# Designing a nanobody against a DUF4411 family protein

A tyrosine on a helix of the target, a bacterial DUF4411 family protein, sits amid the binding site, with nonpolar side chains beside it and polar and charged ones around them. The binder is a nanobody of 116 residues.

Target sequence: MNKYLIDTNIFIESAYRFYAFDICPGFWEFLNKCARLDSVKSIDKVYKEITSDNPKLQDFKEQLNNRRFFLSIENISLESYAEVSQALQTMQYTDIAIKDFSKGADYFLVALAYQESYTIVTHEAKSGNNAKNTIKIPNVCESLKIDCIDIAEFLRREQARFILENTTQQES

Starting nanobody: QLQLVESGGGLVQAGGSLRLSCTASGSPYAMGWFRQGPGKEREFVAVIMVEHGITYYVDSVKGRFTISRDNAKNTLYLQMNSLKSEDTAVYYCAASRLGVLPFDYWGKGTRVTVSS

That tyrosine is Tyr81; numbering runs sequentially along each chain and follows no antibody scheme. All structures and binding effects here are predicted by computation, not measured in a laboratory. Each step makes one or more replacements in the best design so far.

## The binding loops and adjoining framework

Step 1. V47I/M49R/Y56I/L98H, applied to the starting nanobody, is predicted to yield a far looser binder. Originally, binder Val47, Met49 and Tyr56 together cover target Leu78, Tyr81 and Phe108, while binder Leu98 lies against target Asp95 and Lys99. The variant cannot be placed reliably, so its contacts are unknown. An arginine facing aromatic, largely nonpolar surface may be costly, but no replacement is tested alone.

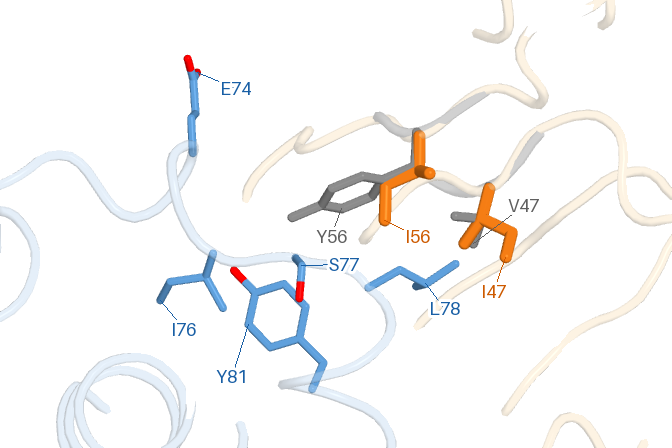
Y56I and V47I laid onto the earlier pose near target Leu78 and Tyr81, with old side chains gray, new ones orange and target residues blue. Throughout, dashed lines are the polar contacts of just the one model drawn; the discussion ignores those that don't recur across predictions.

Step 2. With L98V, the binder is expected to perform like the best design so far. In the third binding loop, CDR3, the shorter valine still meets target Asp95 and trades Lys99 for Ile98. One modest contact apparently substitutes for another, and the leucine stays.

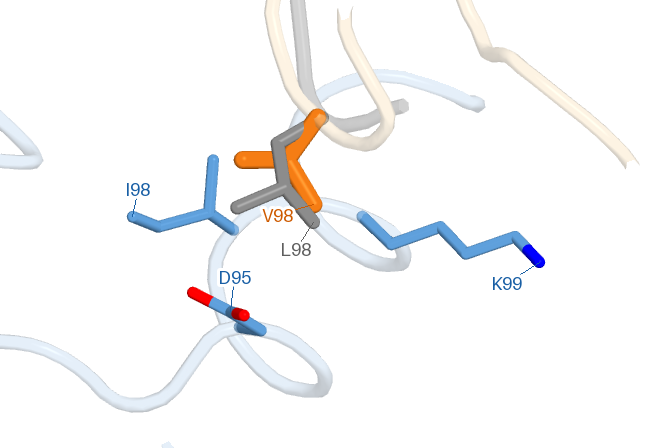
L98V beside target Asp95, Ile98 and Lys99.

Step 3. As a variant of the best design so far, Y29D/I54Q/R97I/G99D is a weaker predicted binder. Binder Tyr29 loses its hydrogen bond to the backbone of target Ser102, and binder Arg97 its salt bridge to target Asp95. Neither successor, nor the new Asp99, holds a steady contact. Binder Gln54 only brushes target Leu78, whereas the isoleucine rested on Ile73. The whole nanobody also sits differently, which obscures the cause.

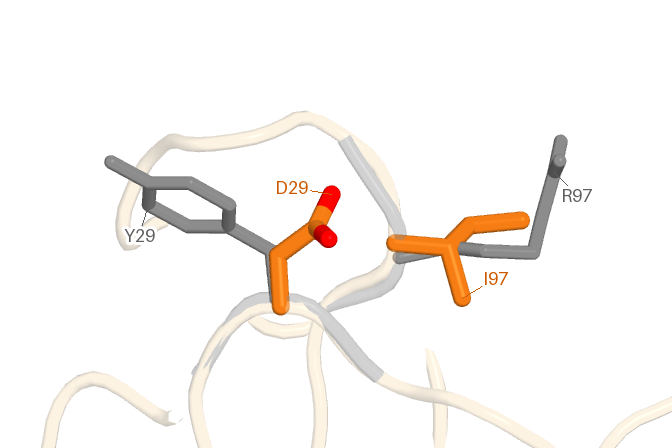
Y29D and R97I, with the old binder laid onto the new pose and no target residue near enough to draw.

Step 4. The binder with I54V/R97E/L98Y/V100Y is a far weaker hit in the prediction. No trustworthy arrangement of the complex emerges. Judging from the old contacts, binder Glu97 might repel target Asp95, and a tyrosine might not fit where binder Val100 meets target Leu78 and Tyr81.

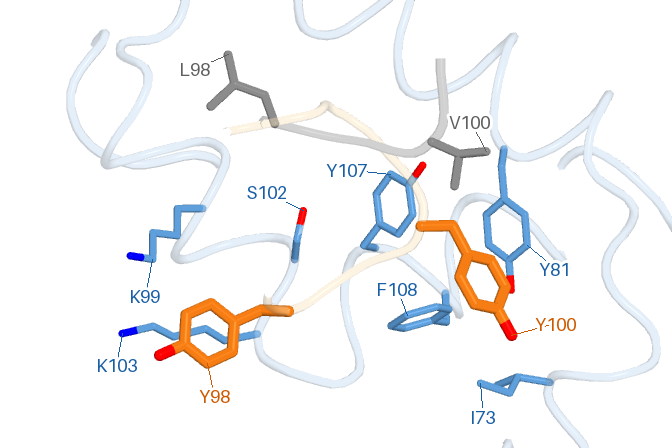
V100Y and L98Y, with target residues including Tyr81, Lys99, Tyr107 and Phe108.

## The aromatic cluster and the Leu78 patch

Step 5. V100P, applied to the still unchanged starting design, yields a tighter modelled binder and is carried forward. Where valine touched target Leu78 and Tyr81, proline nestles among Tyr81, Tyr107 and Phe108. The backbone of binder Leu101 gains a hydrogen bond to target Ser85, although binder Val47 and Met49 let go of target Leu78 and Phe108, respectively. Proline's ring often sits well against aromatic faces, and its rigidity may also steady CDR3.

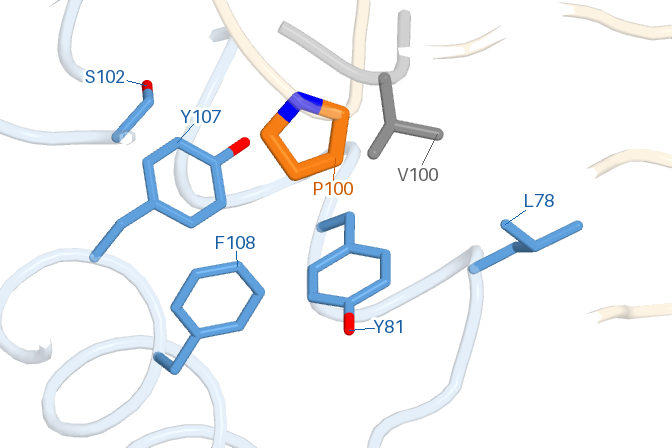
V100P among target Leu78, Tyr81, Tyr107 and Phe108.

Step 6. With Y29H/I54M/Y56M/P100V, the binder is predicted to underperform the best design so far by a wide margin. Binder positions 29 and 56 lose their hydrogen bonds to the target, and the restored Val100 does not reach target Phe108. New contacts between binder His52 and target Lys103 evidently fail to compensate. Undoing the proline probably explains part of the loss.

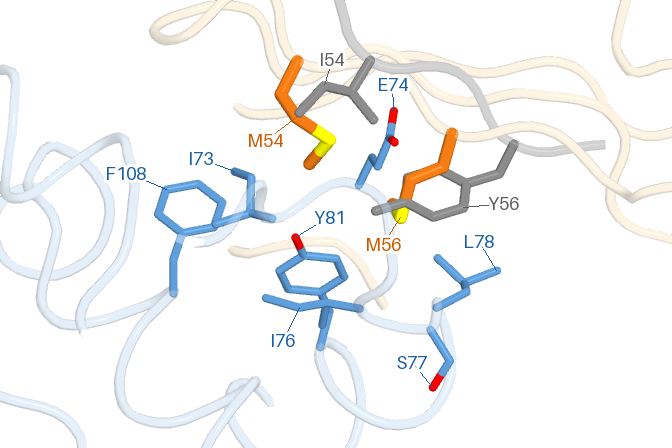
Y56M and I54M near target Ile73, Ile76, Leu78 and Tyr81.

Step 7. As a variant of the best design so far, Y56N is computed to be a far weaker binder. Binder Tyr56, at the end of the second binding loop, lies against target Leu78 and Tyr81 and hydrogen-bonds to Tyr81 and the Ile76 backbone. Asparagine merely grazes Ile76 and Leu78. This lone replacement shows that the position matters, probably because a short polar side chain cannot cover the patch.

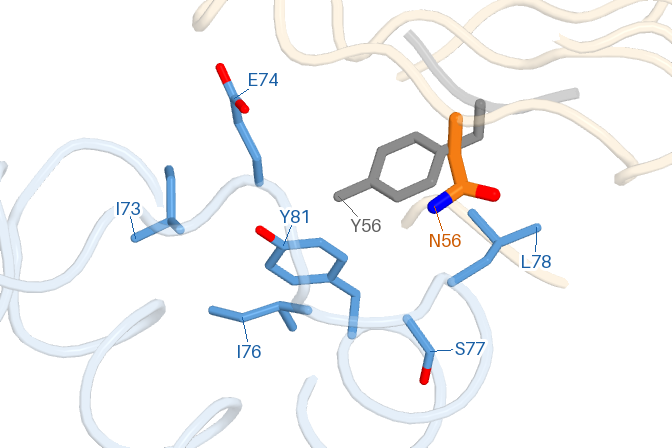
Y56N facing target Ile76, Ser77, Leu78 and Tyr81.

## From Asp95 across to Ile73

Step 8. The binder with R97L is a predicted hit comparable to the best design so far. The salt bridge to target Asp95 disappears, and leucine finds no lasting partner. The ion pair seems to add little, as is common when water competes for the charges. Arginine is retained.

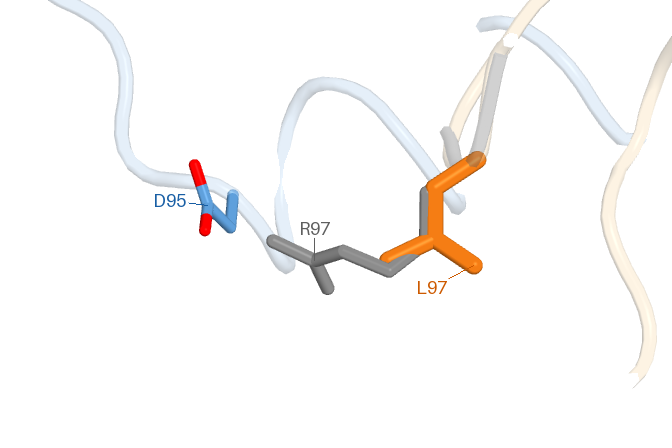
R97L beside target Asp95.

Step 9. I54P/Y56F/R97K/P102V, applied to the best design so far, is expected to yield a far looser binder. Binder Pro54 scarcely reaches target Ile73, where isoleucine met both Ile73 and Glu74. Binder Phe56 still covers target Leu78 and Tyr81 but lacks the hydroxyl for hydrogen bonding, and Lys97 forms no salt bridge. CDR3 also shifts, taking Pro100 off target Tyr81. Proline at 54 may distort the second loop, though this step cannot separate the causes.

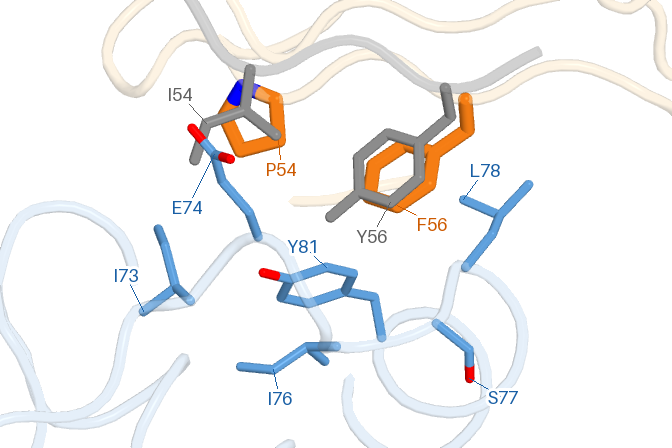
Y56F and I54P near target Ile73, Glu74, Leu78 and Tyr81.

Step 10. With G99L, the binder is predicted to outperform the best design so far, and the replacement is kept. Glycine, lacking a side chain, only skims target Ser102. Leucine reaches target Ser85, Leu88, Ile98 and Tyr107, plausibly filling a largely nonpolar hollow. Binder Val47 and Met49 also regain their contacts with target Leu78 and Phe108.

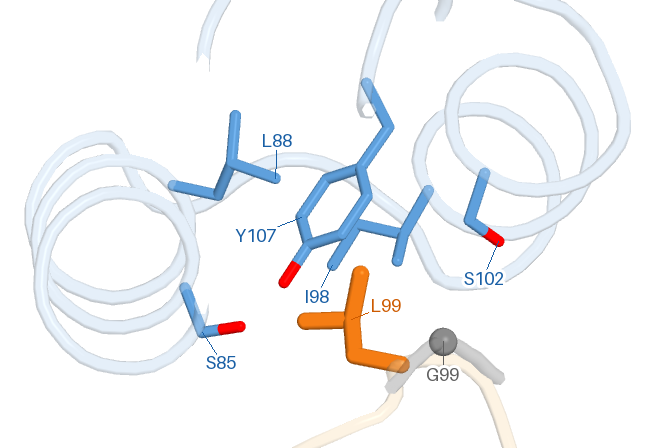
G99L among target Ser85, Leu88, Ile98, Ser102 and Tyr107.

Step 11. As a variant of this new best design, H52Y/Y56T/L98F/L99V is a weaker modelled binder. Binder Thr56 keeps only target Leu78, and binder Val99 only target Tyr107. Binder Tyr52 adds a hydrogen bond to the backbone of target Lys103, while Phe98 preserves most of the leucine's contacts. Shrinking the side chains at 56 and 99 is the likeliest cost.

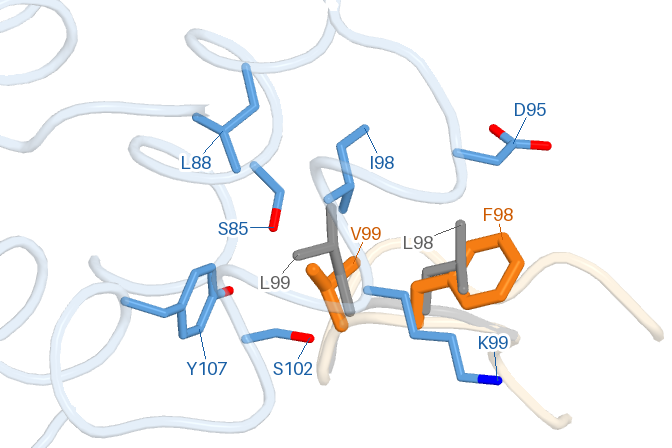
L98F and L99V near target Asp95, Ile98, Lys99 and Tyr107.

## The polar residues Asp95 and Ser102

Step 12. The binder with R97K is computed to be a hit on a par with the best design so far. Lysine keeps the positive charge but, unlike arginine, does not settle against target Asp95. This again suggests a dispensable salt bridge. The replacement is not adopted.

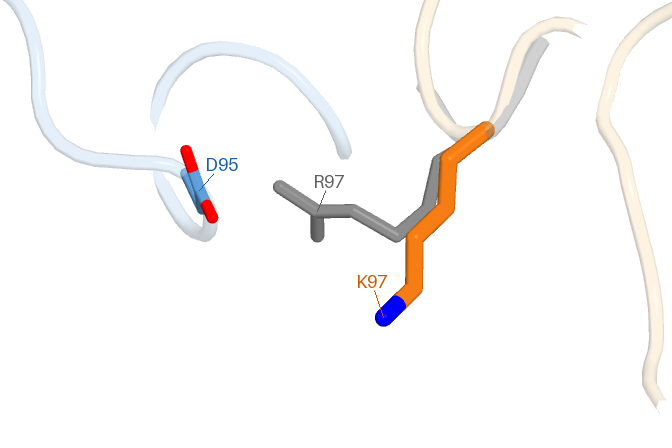
R97K beside target Asp95.

Step 13. R97G, applied to the same design, yields an equivalent binder in the prediction. Removing the side chain ends the pairing with target Asp95. Elsewhere, binder Tyr56 picks up target Ser77, and binder Met49 leaves target Phe108. Arginine stays, although leucine, lysine and glycine each serve about as well.

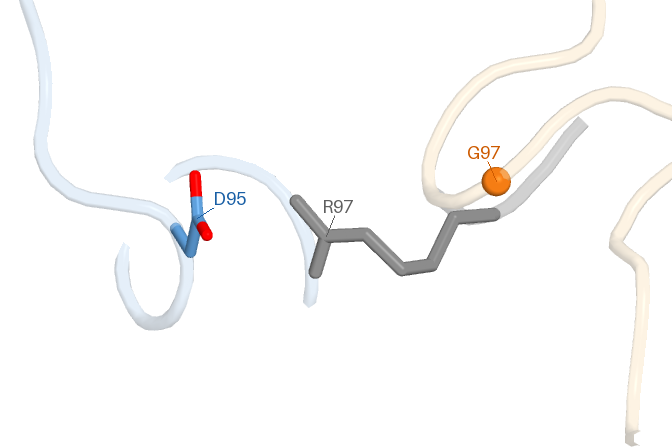
R97G beside target Asp95.

Step 14. With Y29L, the binder is expected to perform like the best design so far. In the first binding loop, leucine gives up the hydrogen bond to the backbone of target Ser102 and hardly reaches that residue. Some CDR3 packing goes too, so the contacts do not explain the even result. Tyrosine remains.

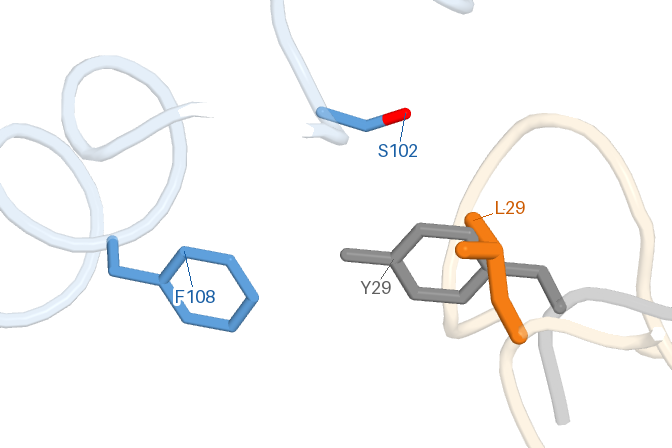
Y29L near target Ser102 and Phe108.

## Lys45 and the Tyr81 helix

Step 15. As a variant of the best design so far, H52Y/Y56F/L101V/P102D is a stronger predicted binder and is adopted. Binder Tyr52 keeps the histidine's hydrogen bond to target Lys45 and its contacts with Ile73 and Phe108, and also leans against the lysine. Binder Phe56 covers target Ser77, Leu78 and Tyr81 without the hydrogen bond to Ile76, suggesting that the ring matters more than the hydroxyl.

In CDR3, Val101 stays on target Leu78 and Ala82 but loses the backbone hydrogen bond to Ser85. Binder Asp102 hydrogen-bonds to target Gln89, which proline simply touched. The gain belongs to the combination, since H52Y and Y56F each also appear in a variant that fared worse.

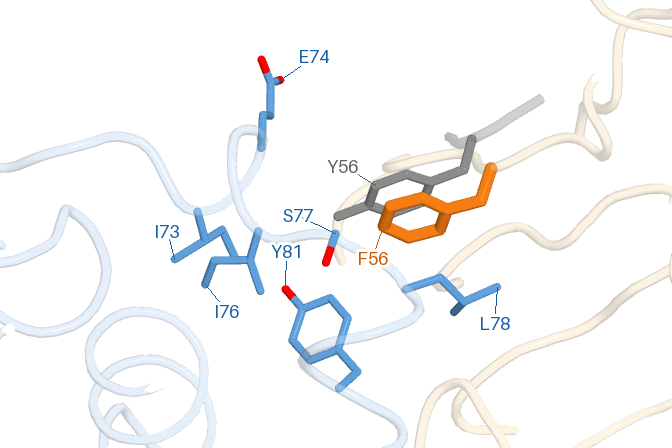
Y56F facing target Ile76, Ser77, Leu78 and Tyr81.

## The whole interface

The best design overall comes from step 15 and carries H52Y/Y56F/G99L/V100P/L101V/P102D. It is predicted to bind far better than the starting nanobody, and its interface is modelled with confidence.

Final nanobody: QLQLVESGGGLVQAGGSLRLSCTASGSPYAMGWFRQGPGKEREFVAVIMVEYGITFYVDSVKGRFTISRDNAKNTLYLQMNSLKSEDTAVYYCAASRLLPVDFDYWGKGTRVTVSS

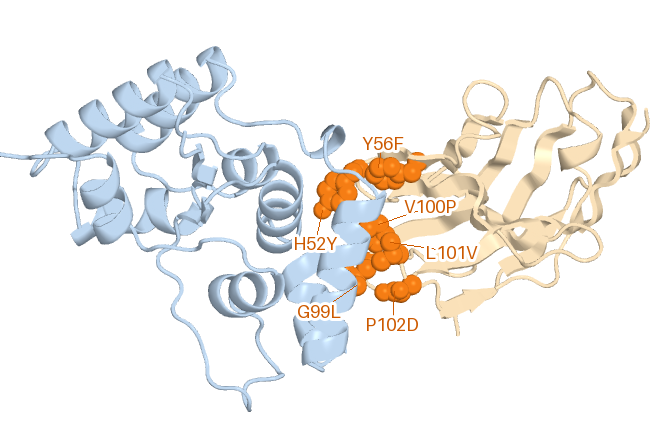
The final complex, with the target pale blue, the binder pale orange and side chains that differ from the start as orange spheres.

The predictions favor a binder that covers the nonpolar surface around target Leu78, Tyr81, Tyr107 and Phe108. Single replacements give the clearest support for proline at binder position 100, against the aromatic cluster, and leucine at 99, reaching target Ile98 and Tyr107. Position 56 appears to need an aromatic ring, either tyrosine or phenylalanine.

Binder Phe44, Val47, Met49 and Ile54 supply further nonpolar contact, though none is tested alone. Tyrosine at 52, valine at 101 and aspartate at 102 are favored as a group with Phe56. Positions 29, 97 and 98 tolerate the single replacements tried, and the salt bridge to target Asp95 seems optional.

The predictions argue most directly against a small polar side chain at 56 and against leaving 99 as glycine. With less certainty, because the replacements come in groups, they also disfavor other nonaromatic residues at 56, charge at 49 or 99, proline at 54 and a bulky ring at 100.